# Exploring a minibinder for a bacterial DNA-binding protein

The starting design was a 67-residue minibinder that laid two helices against a bacterial DNA-binding protein. Every structure and binding outcome described here was computed rather than measured.

Target sequence: MNRAELQKLSRLRAREAKTLLDTGYFCGSYYLMGYAVECALKAVIARRTQRYDFPNKKLAIESHSHDLACLLRAAGLQEKFDLALRGAPELRNHWRQIWQWNGGWRYTLNVSEAQARDFHHACTDRKYGLLSWLKAYW

Starting binder: HSPQEAIELAFEFARKLDEKFEEEAKSGGSDSDLEEFLAFHREFEQLIIEALVLLVAEAKREQREKQ

This is the structural model for those sequences.
């Protein structure tokens, strides 16, 4: 899947996550919202690969990971993200809610409405949402 | 099974699949074995996404019925 397709998919999954959230399907919303962030990170990786045509086996494996922290490293964004975290307590609070999504939690059935809403906000907030931050680089 | 029950069953299986993927990646199996496992994992994950998209369509019908 190319960069442009991943960007479109990220936006679509975020809208679908909102629909599920508003209709009470909280674990489905949680899954799709995290998937939208993953797609955005993969779009950045696709952009990076287009500029440098020498992927290695480790990068290929990390690109298929659902670990958002691993994907941030594979996207080459770690230093920029660390700097952004130091400068924005709100982004730190949002990341604290998001980073566990791929640590086996994306398939959790035990998602409350509050958890799903807070997660969606942590990703999509216009000023301090993780997805909003990623859109500068995708 | 209802769509929600089907998604719950798929999530349980997907968690087991993730655990197996992490084990295979860490053990350093052959490139062929790892690629075959990744292909299966992608296919199953696509089925979960398709099921969730169908749920979105149902959720949208529910919203229209309440207007």
């Amino acid at each position: 899947m190319n960069r442009a397709e991943l960007q479109k998919l990220s936006r679509l999954r975020a809208r679908e996550a909102k629909t599920l959230l508003d209709t009470g399907y909280f674990c489905g919303s949680y899954y799709l919202m995290g998937y939208a962030v993953e797609c955005a990170l993969k779009a950045v990786i696709a952009r990076r690969t287009q500029r440098y045509d020498f992927p290695n086996k480790k990068l290929a494996i990390e690109s298929h990971s659902h670990d958002l922290a691993c994907l941030l490293r594979a996207a080459g964004l770690q230093e920029k993200f660390d700097l952004a975290l130091r400068g924005a307590p709100e982004l730190r609070n949002h990341w604290r809610q998001i980073w566990q999504w791929n640590g086996g939690w994306r398939y959790t059935l035990n998602v409350s409405e509050a958890q799903a809403r807070d997660f969606h906000h942590a990703c999509t907030d216009r000023k301090y949402g993780l997805l909003s931050w990623l859109k500068a680089y995708w | 099974h209802s769509p929600q029950e089907a998604i719950e069953l798929a999530f349980e299986f997907a968690r087991k699949l993730d655990e197996k993927f992490e084990e295979e990646a860490k053990s350093g199996g052959s490139d062929s074995d790892l690629e075959e496992f990744l292909a299966f994992h992608r296919e199953f994950e696509q089925l979960i996404i398709e099921a969730l998209v169908l749920l979105v369509a149902e959720a949208k019908r529910e919203q229209r019925e309440k207007q």

The binder's first helix lay along target R106, Y107 and L109. Its second ran from target H66, across Y31, L32 and Y35, to L20, T23 and Y25. Each mutant was compared with its parent, the best design up to that point.

## 1. R15→V

Binder R15 packed on target Y107 and hydrogen-bonded to its backbone. R15→V was predicted to impair binding.

Valine rested on target W105 and R106 instead. Binder F11 and A14 left target Y107, and binder E45 lost its salt bridge to target R106. Arginine's reach and hydrogen bond may have held this region in register.

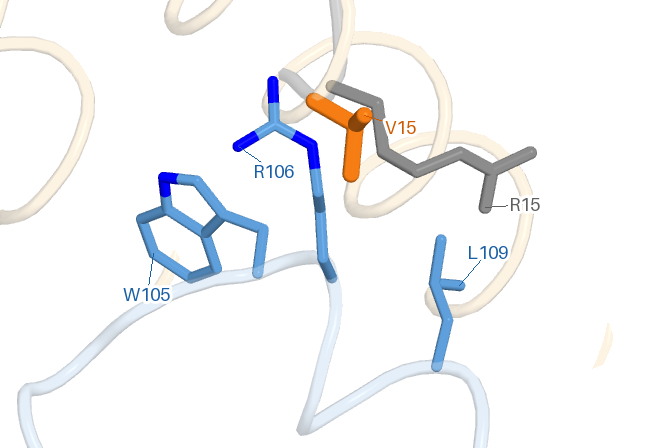
R15→V near target W105, R106 and L109, with the old binder overlaid on the new pose; in close-ups, old side chains are gray, new ones orange and target residues blue. Throughout, dashed lines are the polar contacts of just the one model drawn; the text counts only contacts that most of the models share.

## 2. D18→E/I48→M/L55→Y

Binder D18 formed a salt bridge with target R106, I48 packed on target Y31 and Y107, and L55 on target L20 and Y25. Set against the parent, the mutant's predicted binding was far inferior.

No reliable pose emerged. Longer or bulkier side chains may have spoiled the fit, but none could be singled out.

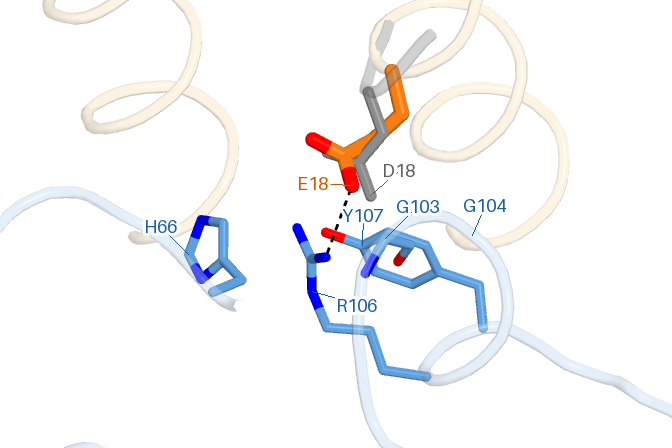
D18→E with target H66, G103, G104, R106 and Y107.

## 3. I48→F/V53→Q/K60→Y

Binder I48 lay against target Y31 and Y107, while V53 grazed target R13 and E16, and K60 grazed target T19. Together, the replacements gave a severely compromised predicted affinity.

The binder could not be placed with confidence. Phenylalanine might have crowded the target tyrosines, though it was not tested alone.

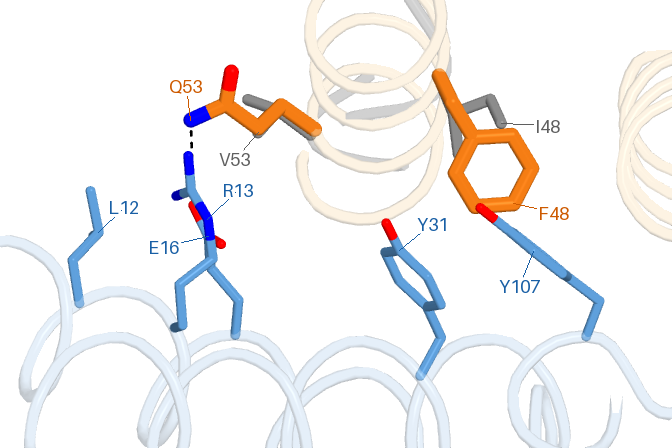
I48→F and V53→Q with target L12, R13, E16, Y31 and Y107.

## 4. R15→A/L52→Y/A59→S

Binder R15 held target Y107, L52 packed on target Y31 and L32, and A59 on target T23 and Y25. On this prediction, the mutant would bind much more weakly.

Its pose was uncertain. Losing arginine's hydrogen bond and adding hydroxyls at nonpolar contacts were both plausible costs.

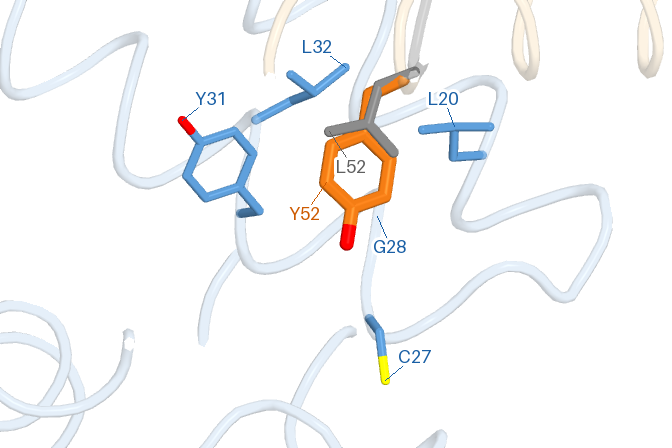
L52→Y with target L20, C27, G28, Y31 and L32.

## 5. E45→P/I49→H/L55→A

Binder E45 hydrogen-bonded to target H66 and Y107 and paired with R106. Binder I49 packed on target Y35, and L55 on target L20 and Y25. The computed outcome was a large loss relative to the parent.

No dependable complex was modelled. Proline removed a charge and may have distorted the helix, while the other replacements probably reduced hydrophobic packing.

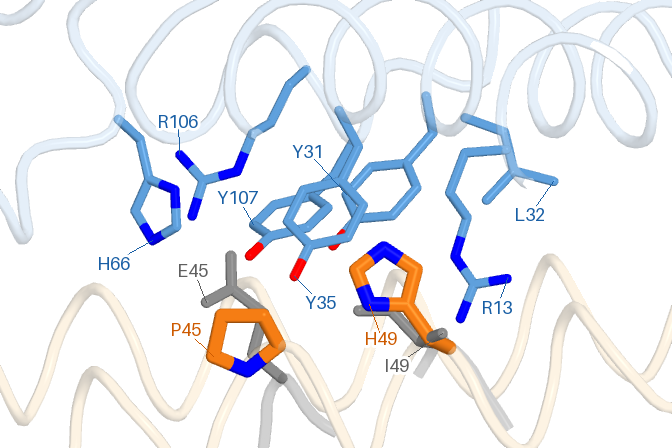
I49→H and E45→P with target R13, Y31, L32, Y35, H66, R106 and Y107.

## 6. E8→D/A14→L/L34→I

Binder E8 packed on target L109 and A14 on target Y107; L34 had no persistent target contact. With these replacements, predicted binding was looser.

D8 and L14 kept the same partners, and I34 brushed target K57. However, binder R15 lost its hydrogen bond, E45 its salt bridge, and I48 its contact with target Y31. The larger residue at 14 may have nudged the helices out of place.

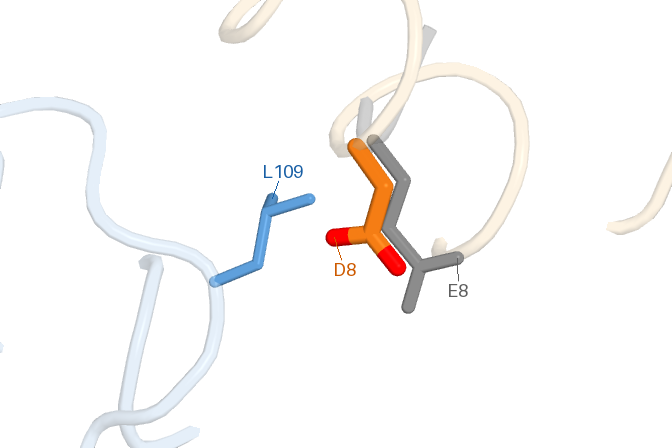
E8→D with target L109.

## 7. K60→R

Binder K60 only skimmed target T19. K60→R was predicted to improve binding, and the mutant became the parent.

Arginine lightly touched target E16 and T19. Its broad, positively charged tip may have suited the acidic E16, although such faint contacts explained little.

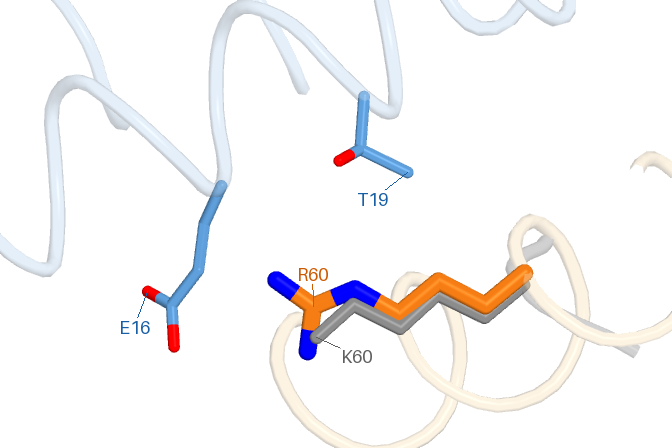
K60→R with target E16 and T19.

## 8. E12→R/A14→G/E45→D

Binder E12 grazed target L109, A14 packed on target Y107, and E45 bonded to target H66, R106 and Y107. Compared with the parent, the mutant's computed binding was superior, so all three replacements were carried forward.

R12 packed on target L109, while G14 scarcely reached Y107. D45 kept glutamate's polar partners and added a hydrogen bond to target Y31; binder H41 gained one to target Y107. Smaller residues may have let this polar network close up, but the credit could not be divided.

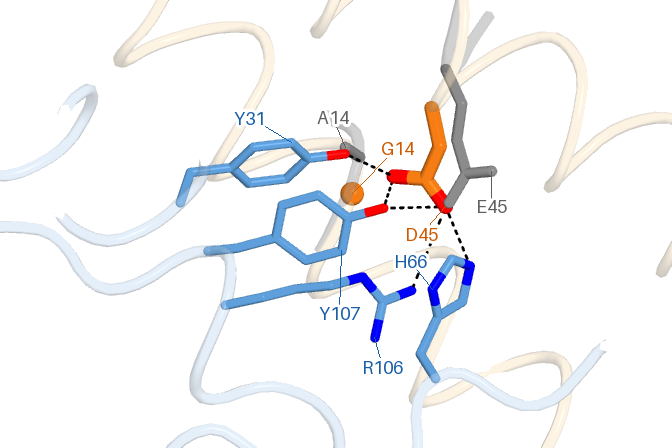
E45→D and A14→G with target Y31, H66, R106 and Y107.

## 9. F11→L/D18→Y/R60→E

Binder F11 packed on target C27, Y31, Y107 and L109. D18 paired with target R106 and touched Y107, and R60 now hydrogen-bonded to target T19. Introduced into the binder, the replacements compromised predicted affinity.

L11 kept its partners, but Y18 lay on target G103 and G104 without a salt bridge. E60 only brushed target T19, and binder H41 lost a hydrogen bond to target R106. These polar losses, or a negative charge near target E16, could have been responsible.

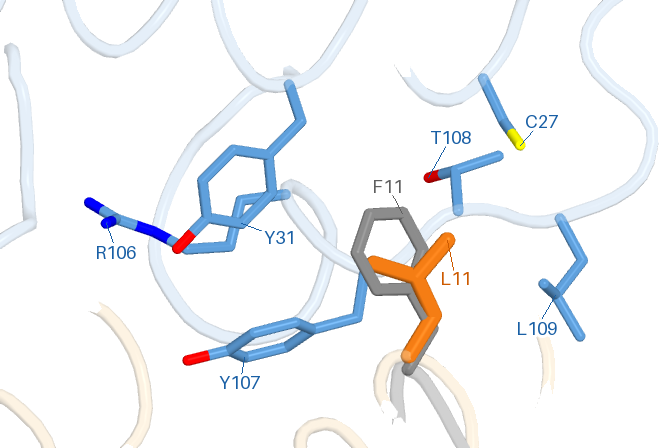
F11→L with target C27, Y31, R106, Y107, T108 and L109.

## 10. V56→L

Binder V56 packed on target E16, T19 and L20. By this prediction, V56→L would make binding far weaker.

Leucine touched the same residues, and binder D18 gained contact with target G104, so the contacts did not explain the drop. The site may have fitted only a compact side chain.

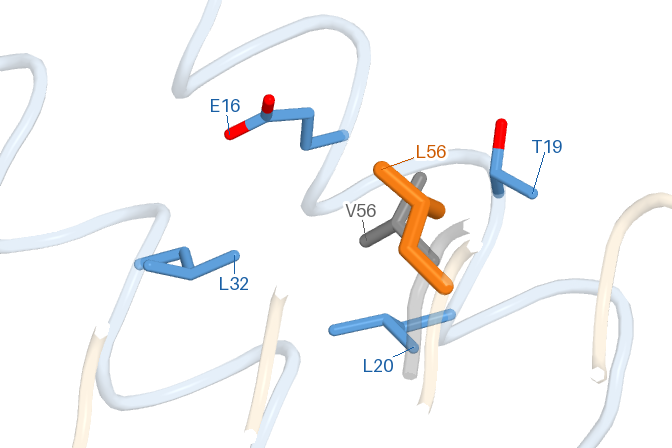
V56→L with target E16, T19, L20 and L32.

## 11. Q4→R/E19→Q/I48→L

Binder Q4 packed on target Y25, E19 had no lasting target contact, and I48 lay against target Y31 and Y107. The predicted outcome was a gain, and this mutant became the parent.

R4 kept Y25 and hydrogen-bonded to the backbone of target G24. L48 retained both tyrosines, and Q19 stayed clear of the target. Binder F44 gained packing on target Y107, though D45 lost its bond to target H66. The new backbone bond and repacking around Y107 may both have helped.

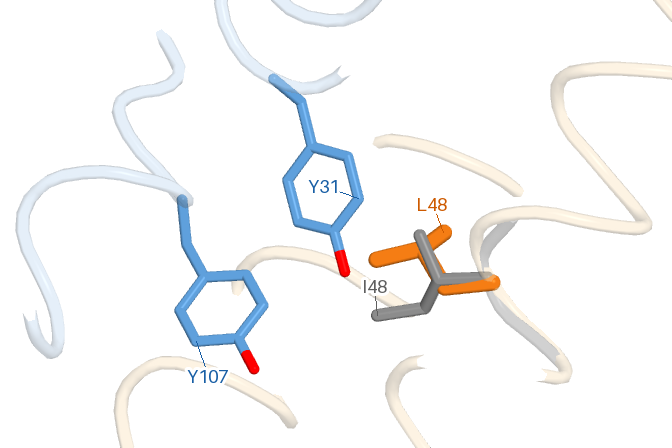
I48→L with target Y31 and Y107.

## 12. I7→A

Binder I7 made only glancing contact with target C27. With I7→A, the modelled binding was much looser.

Alanine made no stable target contact. So small a change at the interface hardly explained the result; isoleucine may have supported the binder's own helix packing.

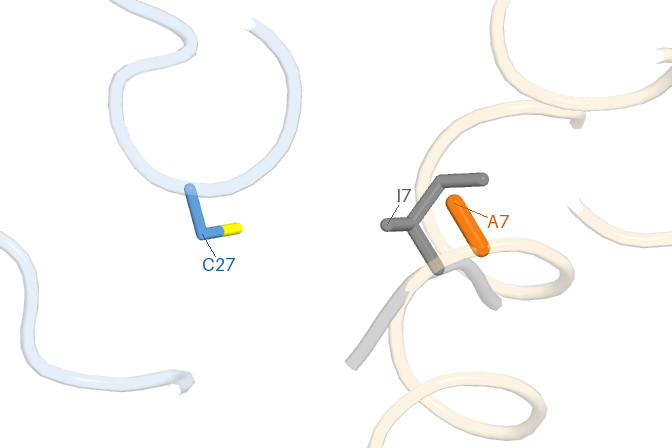
I7→A with target C27.

## 13. E8→D/R42→D/F44→V

Binder E8 packed on target L109, R42 grazed target H64, and F44 packed on target Y107. The replacements were predicted to impair binding severely.

D8 kept L109, D42 brushed target H64 and H66, and V44 lost contact with the target. Binder Q46 gained a hydrogen bond to target Y35. Losing the aromatic ring beside Y107 was a plausible cause, though not isolated.

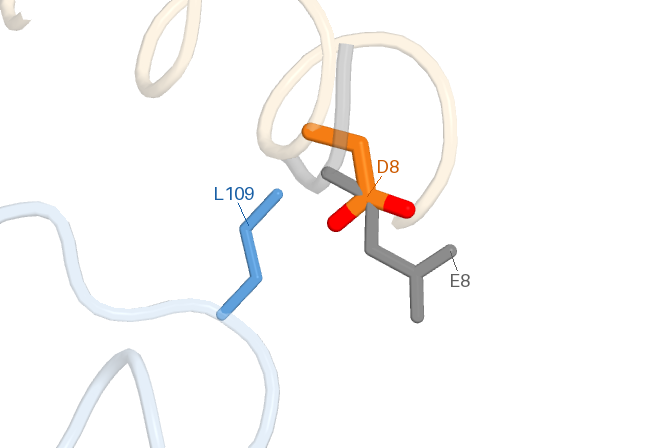
E8→D with target L109.

## 14. E5→A/I7→A/E8→D

Binder E5 had no regular target contact, I7 grazed target C27, and E8 rested on target L109. Against the parent, predicted binding was inferior.

A5 stayed off the target, A7 packed on target Y25, and D8 hydrogen-bonded to Y25 while keeping L109. Binder L55 lost target L20. The setback was milder than with I7→A alone, perhaps because the new Y25 contacts partly compensated.

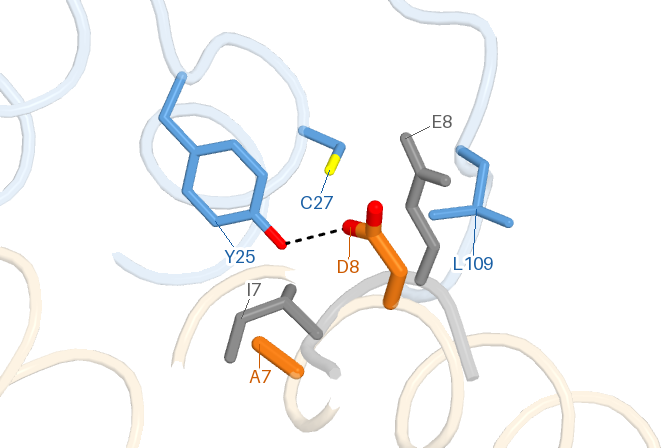
E8→D and I7→A with target Y25, C27 and L109.

## 15. E8→D/F44→V/A59→I

Binder E8, F44 and A59 packed on target L109, Y107 and T23, respectively. The combination gave a greatly reduced computed affinity.

D8 only skimmed L109, and V44 again missed the target. I59 spread over target T19, T23 and Y25, while binder Q63 lost T23. A new salt bridge from binder E35 to target K57 was evidently not enough. The shared E8→D/F44→V pair may have driven both this loss and that of mutant 13.

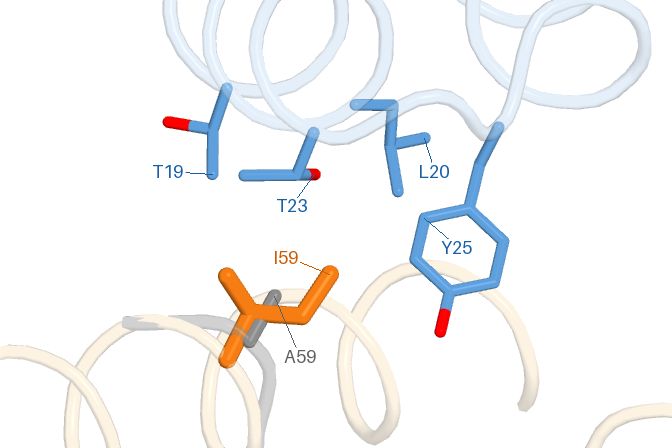
A59→I with target T19, L20, T23 and Y25.

## 16. R15→A/E43→G/I49→E

Binder R15 now hydrogen-bonded to the backbone of target G104 and packed on G104 and Y107. E43 had no consistent target contact, and I49 packed on target Y31, L32 and Y35. On this prediction, the mutant would bind far more weakly.

A15 only grazed Y107, and E49 kept just Y35. A lost hydrogen bond, a charge on a hydrophobic patch and a helix-loosening glycine could each have contributed.

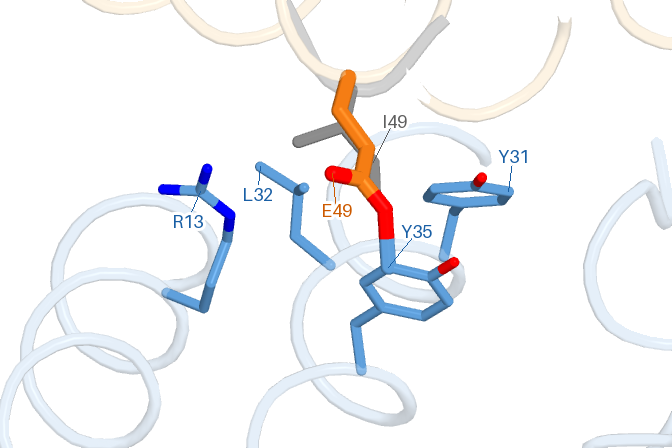
I49→E with target R13, Y31, L32 and Y35.

## What this target wants from a binder

The best design was mutant 11, carrying Q4→R/E12→R/A14→G/E19→Q/E45→D/I48→L/K60→R. Its interface was confidently modelled, and its predicted binding was far better than that of the starting design.

Final binder: HSPREAIELAFRFGRKLDQKFEEEAKSGGSDSDLEEFLAFHREFDQLLIEALVLLVAEARREQREKQ

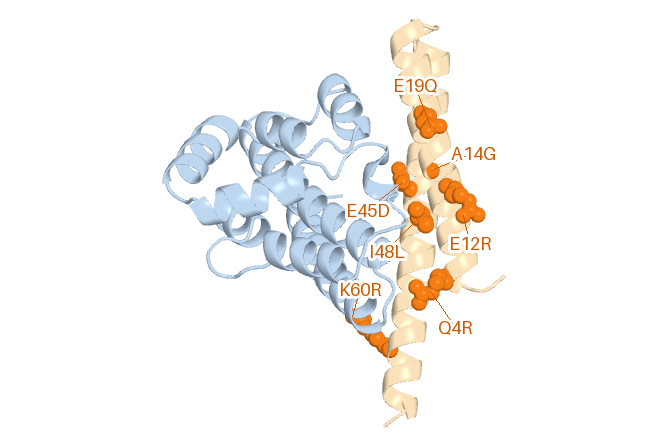
The whole final complex, with the target pale blue, the binder pale orange and side chains that differ from the start as orange spheres.

The predictions favored a closely fitted hydrophobic core. Binder F11, F44, L48, I49 and L52 covered the surface around target Y31, L32 and Y107, while L55, compact V56 and A59 met the patch around target L20 and T23.

Beside that core, they favored a short acid at binder 45 and histidine at 41, bonding to target R106 and Y107, with D18 against target G104. Arginines suited the rim, with binder R4 and R15 reaching the target backbone, R12 lying on target L109 and R60 bonding to target T19.

The clearest things to avoid, each predicted to weaken binding on its own, were valine at binder 15, leucine at 56 and alanine at 7. Less certainly, because they came only in combinations, the predictions disfavored aspartate at 8, valine at 44, aromatic rings at 48, 52 or 55, polar residues at 49 and proline at 45.